Student: The target is queuine tRNA-ribosyltransferase, with this sequence: MPQLPVEKPNHLLGIGDLPSIEQAVVLGIDTFDSSHPTRCARHGLLFSNSGNVKILQTSYKNAFEPIDAECTCIVCTKYTKAYIHHLFKAHEITGLTLATIHNLHFMVQLMNNYRQRILNGEI

The starting nanobody is: EVQLVESGGGLVQAGGSLGLSCSASGLTYDTIMMGWYRQAPGKQREFVARILSEANIAYADTVKGRFTISRDNAKNTVYLQMNSLKPEDTAVYYCSSKDRDGIAYWGQGTLVTVSS

Backbone model:
């Protein structure tokens, strides 16, 4: 079984990017500071396995696909990039809420995936 | 216990077609997503397609227009119709299911080889 050597896992909270959070999970950090995903969401940066989405970019105006096809959050199962783009362009606070829900769920999925890989001896 | 069994893999020439199926057992009402992934030798596993319902389907850009995912809920079976196959489509194809919390379950995989 892999060892989880980090004694003070919360020291990595707020470091800010996905590679840092992946590294923290490998080192046994059980929680993460939610300020990074929520700050990113407020600025329209949405996490995705195929690359982060800057939702305000004009290319997303007619992107009728979810933020991330692999994500099971309520935003990715019900809404498209185009819809979130329009909410942000219209300055609707609902857009910020949906973006935040997605980024937080994405981080939880990432943590769960790393936990499963550790339990399976893959890392 | 969730069990996923893929079938339909094999050898096919470039430009050809192949249909995969995935028989699922042990699914619960918490299972909200079924999908296909693939892994070529020496590469990371990559997303191919997923389905929540007939009206809610997503594909990787590399397969859009060539692959079609479908689902038969009565048989607990998910299908992947692969058309216009290319040598770069050669991979082990895995069926996957995910619950509401994003926990994934995987089949053993079926090998698809596309010869040039």

Tutor: All structures and binding outcomes here are computed predictions, not experimental measurements.

Student: Numbering sequentially along each chain, what do the binder changes R100F, D101L and I103Y do?

Tutor: In CDR3, Arg100's backbone hydrogen-bonds to target Thr72, Asp101 grazes target Thr72, Gln109 and Asn112, and Ile103 rests against target Asn112. Replacing all three is predicted to be very damaging. No reliable bound arrangement emerges, so contacts cannot explain why.

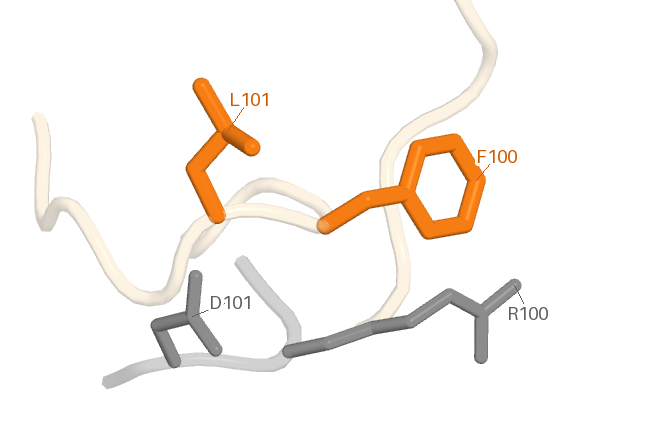
D101L and R100F are overlaid on the parent's pose, with old side chains gray and new ones orange; target residues, otherwise blue, are too distant to appear. Here and below, any dashes link polar atoms that lie close in one sampled model; only those that persist from model to model count as bonds in the text.

Student: What about just D101L and I103Y?

Tutor: That candidate is expected to be a weaker binder. Leu101's backbone bonds to target Asn112, and Tyr103 lies against target Asn112 and Gln116. However, binder Gly102 loses its backbone hydrogen bond to target Thr72, which may offset those gains.

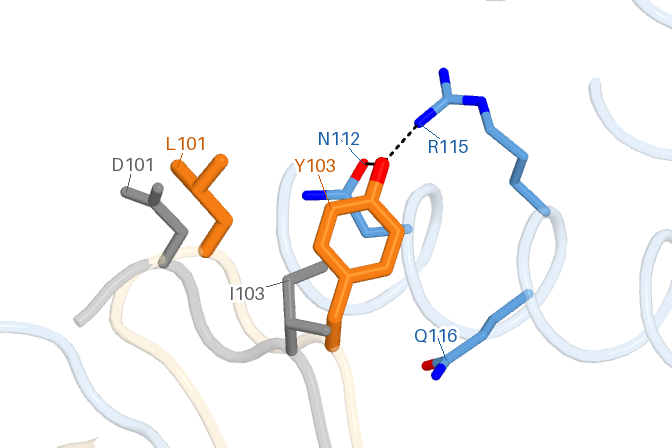
D101L and I103Y appear with target Asn112, Arg115 and Gln116.

Student: And R100F paired with I103Y?

Tutor: This is predicted to weaken binding. Phe100's backbone bonds to target Thr72 and His105, while position 103 shifts its packing from target Asn112 to Gln116. These contacts offer no clear explanation.

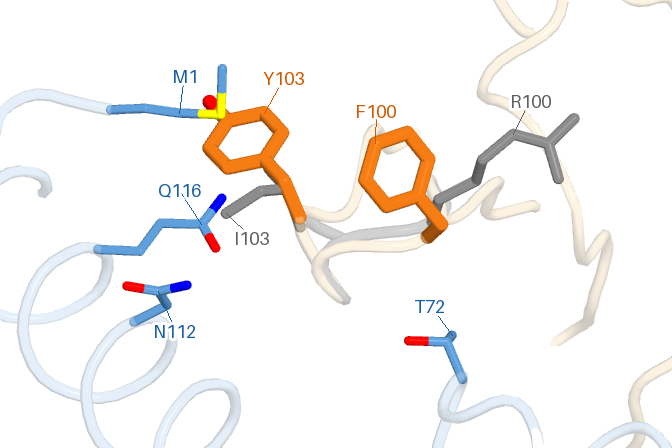
R100F and I103Y appear with target Thr72, Asn112 and Gln116.

Student: How do I32H, R50M and D101Q fare?

Tutor: Ile32 in CDR1 touches target Thr72, and Arg50 in CDR2 hydrogen-bonds to the backbone of target Ala69. The combination is predicted to be severely damaging, leaving no credible pose. Methionine cannot donate that bond, which may contribute.

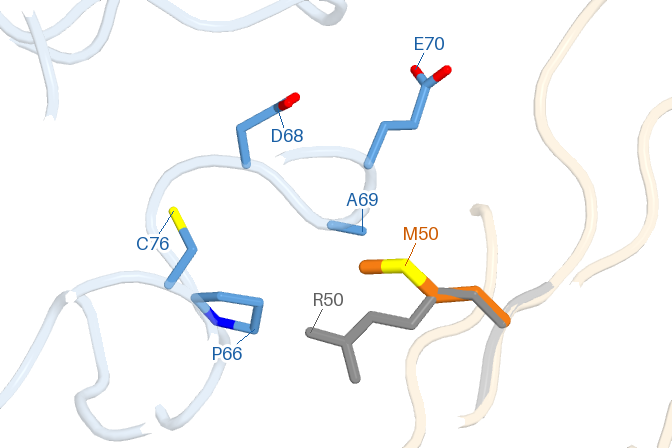
R50M is overlaid on the parent's pose near target Pro66, Ala69 and Glu70.

Student: What happens with L52N, N56Y and R100N?

Tutor: In CDR2, Leu52 sits against target Thr77, and Asn56 hydrogen-bonds to that residue's backbone. Binding is predicted to weaken greatly. The placement is uncertain, but disturbing both contacts together is a plausible cause.

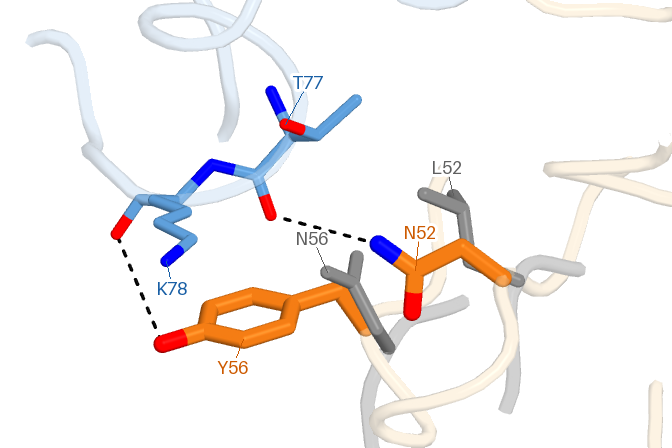
N56Y and L52N appear with target Thr77 and Lys78.

Student: Suppose the changes are R50P, R100G and G102S?

Tutor: The original residues all make hydrogen bonds, to target Ala69 or Thr72. This is expected to be a far weaker binder, without a dependable pose. Proline removes a donor, and all three changes could alter the backbone's preferred shape.

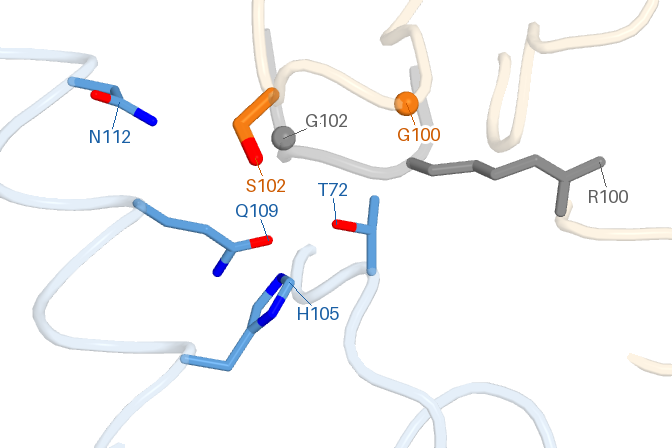
G102S and R100G are overlaid on the parent's pose near target Thr72, His105 and Gln109.

Student: What of I32Q, R50Y and R100I?

Tutor: These also replace residues contacting target Thr72 and Ala69, and are predicted to be highly damaging. No convincing complex results. Tyrosine's rigid ring may be unable to reproduce arginine's reach, though its effect is not isolated.

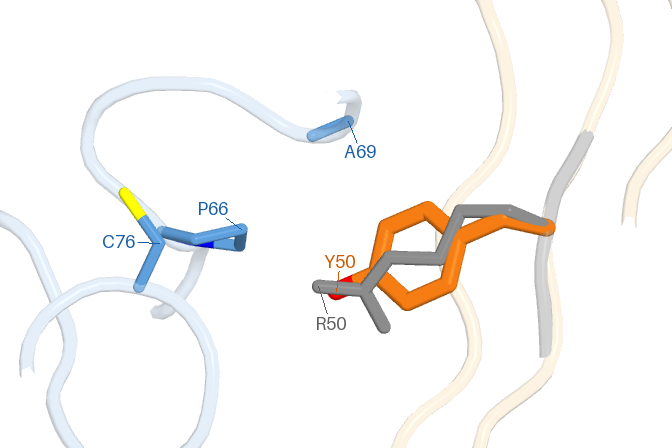
R50Y is overlaid on the parent's pose near target Pro66, Ala69 and Cys76.

Student: And R50V, L52F and N56T, all in CDR2?

Tutor: The parent residues hold target Ala69 and Thr77. Changing them is predicted to weaken binding sharply and leaves the docking unresolved. Valine has no side-chain donor, and threonine may not reach as asparagine does.

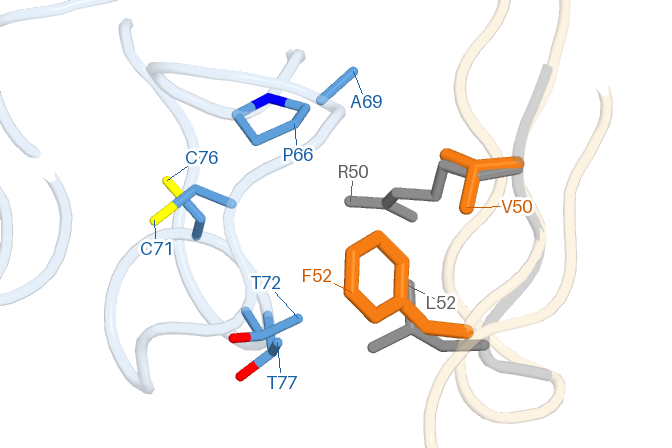
L52F and R50V are overlaid on the parent's pose near target Ala69, Cys76 and Thr77.

Student: How about R50K, L52D and G102K?

Tutor: These positions contact target Ala69, Thr77 and Thr72, respectively. The candidate is expected to be a much weaker binder, with no trustworthy placement. Keeping a positive charge at position 50 is apparently insufficient in this combination.

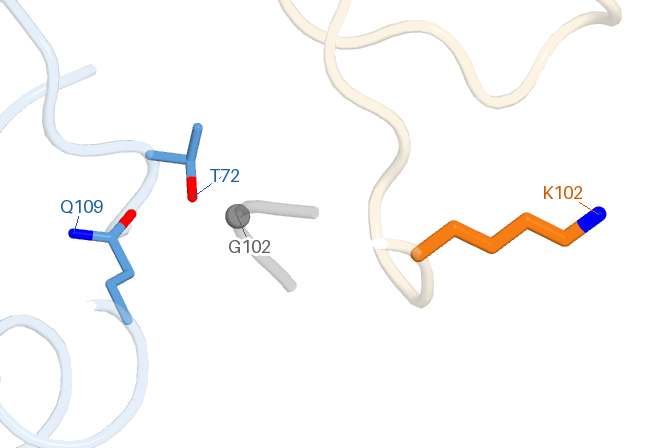
G102K is overlaid on the parent's pose near target Thr72 and Gln109.

Student: What do R50I, D101N and G102Y give?

Tutor: Arg50 and Gly102 bond to target Ala69 and Thr72, while Asp101 makes only glancing contact. The changes are predicted to be very damaging. Without a settled pose, the lost arginine bond and crowding where glycine stood are only possible reasons.

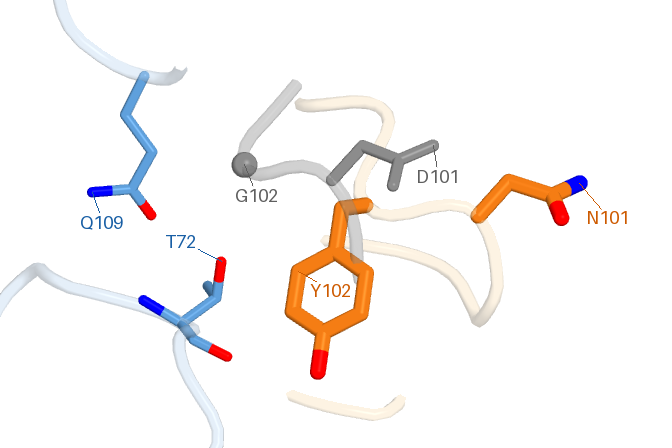
G102Y and D101N are overlaid on the parent's pose near target Thr72 and Gln109.

Student: What about Y29P with D101L?

Tutor: Tyr29 in CDR1 has no consistent target contact, and Asp101 only skims the surface. The pair is predicted to strengthen binding, and this candidate becomes the parent sequence. Pro29 makes no lasting contact either, while Leu101 brushes target Thr72, His105, Gln109 and Asn112. The contacts explain little; proline might restrain CDR1, but neither change can be credited alone.

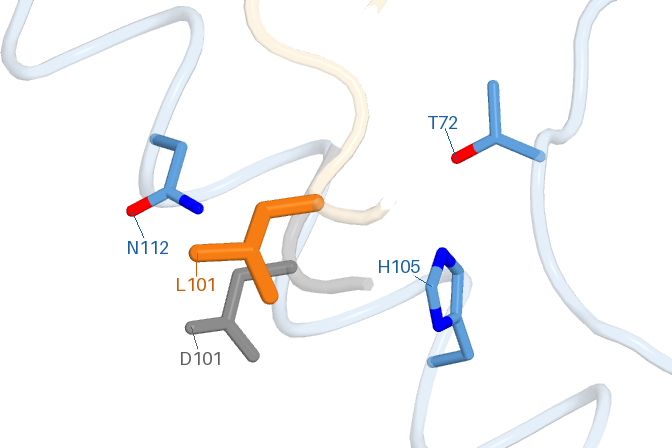
D101L appears with target Thr72, His105 and Asn112.

Student: From that parent, how do R50M, L101F and G102D fare?

Tutor: They replace the lightly touching Leu101 and residues bonded to target Ala69 and Thr72. Binding is predicted to weaken greatly, with no reliable pose. This resembles the other candidates that replace binder Arg50 and Gly102, perhaps for the same reasons.

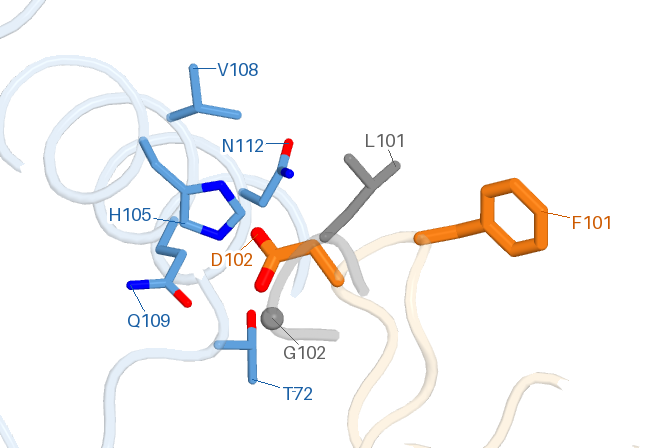
L101F and G102D are overlaid on the parent's pose near target Thr72, His105 and Asn112.

Student: And L52I, D99T and I103Y?

Tutor: In this parent, Leu52 touches target Thr77, Asp99's backbone bonds to target Thr72, and Ile103 has no persistent contact. The set is predicted to be advantageous and is carried into the parent sequence.

Ile52 preserves the packing, while Thr99 only grazes target Thr72. Tyr103 hydrogen-bonds to target Asn112 and lies against it and Gln116, and binder Ala104's backbone bonds to Gln116 too. This hold on the target helix probably outweighs the losses, which include binder Gly102's bond to target Thr72 and binder Met33's packing against target Glu70.

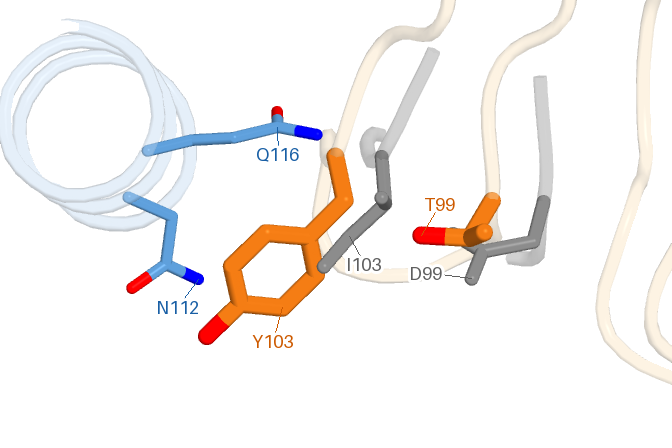
I103Y and D99T appear with target Asn112 and Gln116.

Student: What happens with K98H, R100N and A104Y?

Tutor: In CDR3, Lys98 hydrogen-bonds to target Glu70's backbone and leans on target Thr72. Arg100's backbone bonds to target Thr72 and His105, and Ala104's to target Gln116. The candidate is expected to be a weaker binder.

Asn100 and Tyr104 keep their backbone bonds. Tyr104 also packs against target Asn113, Gln116 and Arg117 and bonds to target Glu122, but His98 merely brushes Thr72. Losing lysine's long, charged donor may cost more than the tyrosine adds.

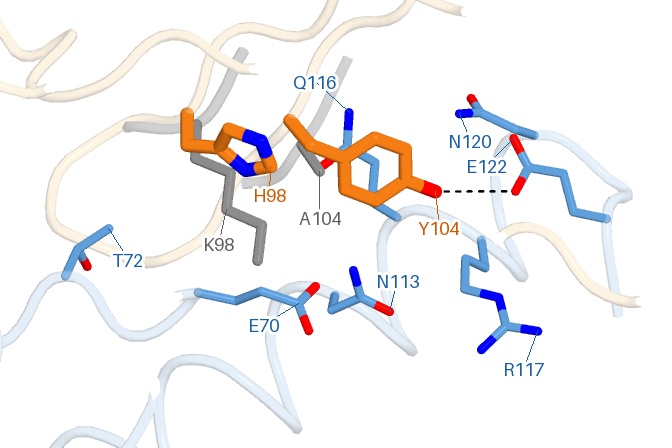
A104Y and K98H appear with target Glu70, Thr72, Gln116, Arg117 and Glu122.

Student: How about I32N and L101V?

Tutor: Ile32 now lightly touches target Thr72 and Thr77, and Leu101's backbone bonds to target Asn112. The pair is predicted to be damaging. Asn32 rests on target Thr72 and Val101 retains the bond, so the contacts leave the decline unexplained.

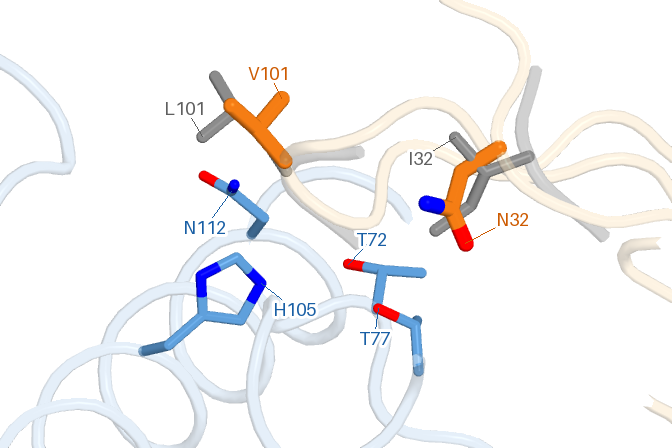
L101V and I32N appear with target Thr72, Thr77, His105 and Asn112.

Student: What do M34L, A55D and R100F do?

Tutor: Met34 in CDR1 and Ala55 in CDR2 have no stable target contact, while Arg100's backbone bonds to target Thr72 and His105. The changes are predicted to strengthen binding and are kept.

Leu34 and Asp55 remain off the interface. Phe100 keeps both bonds and adds packing against target His105, and binder Met33 again meets target Glu70. Contact between the two rings may help, although the other changes could also contribute.

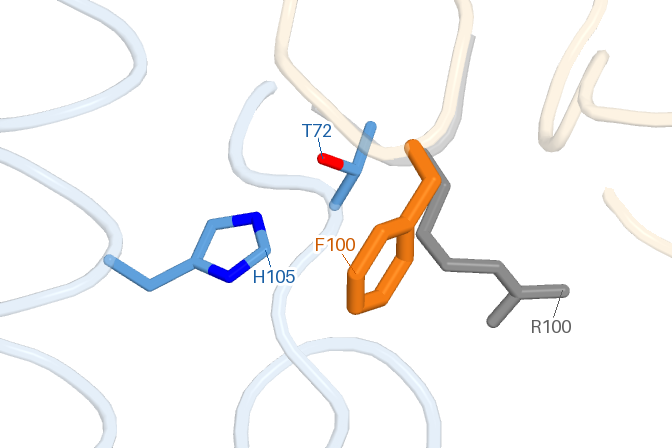
R100F appears with target Thr72 and His105.

Student: Which design is best overall?

Tutor: That candidate, carrying Y29P, M34L, L52I, A55D, D99T, R100F, D101L and I103Y. It has a confidently modelled interface and is expected to be a far stronger binder than the start: EVQLVESGGGLVQAGGSLGLSCSASGLTPDTIMLGWYRQAPGKQREFVARIISEDNIAYADTVKGRFTISRDNAKNTVYLQMNSLKPEDTAVYYCSSKTFLGYAYWGQGTLVTVSS

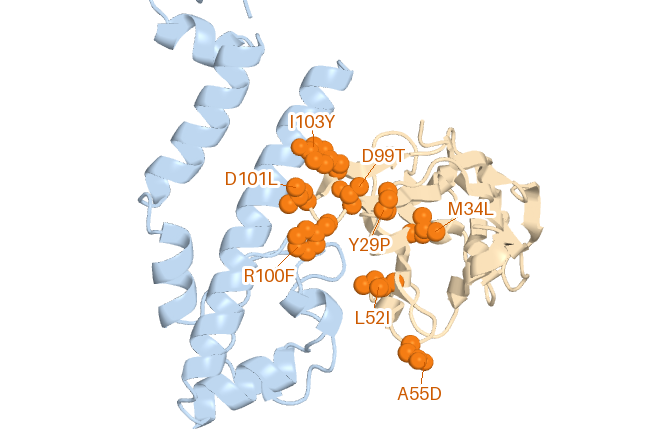
The whole complex shows the target in pale blue and the binder in pale orange, with changed side chains as orange spheres.

Student: So what does this target want from a binder?

Tutor: At the target's Ala69 to Thr72 loop, the predictions favor long donors, binder Arg50 and Lys98, reaching the backbone, with binder Ile32, Met33, Tyr37 and Phe47 packed around it. Target Thr77 appears to suit an aliphatic side chain at binder position 52 and the amide of Asn56. Along the target helix from His105 to Gln116, they favor aromatic rings at binder positions 100 and 103, with backbone bonds from Leu101 and Ala104.

They argue against replacing binder Ile32, Arg50, Asn56, Lys98 or Gly102, though none is changed alone. Context also matters: R100F, D101L and I103Y together are predicted to be very damaging in the starting sequence, yet all three belong to the best design.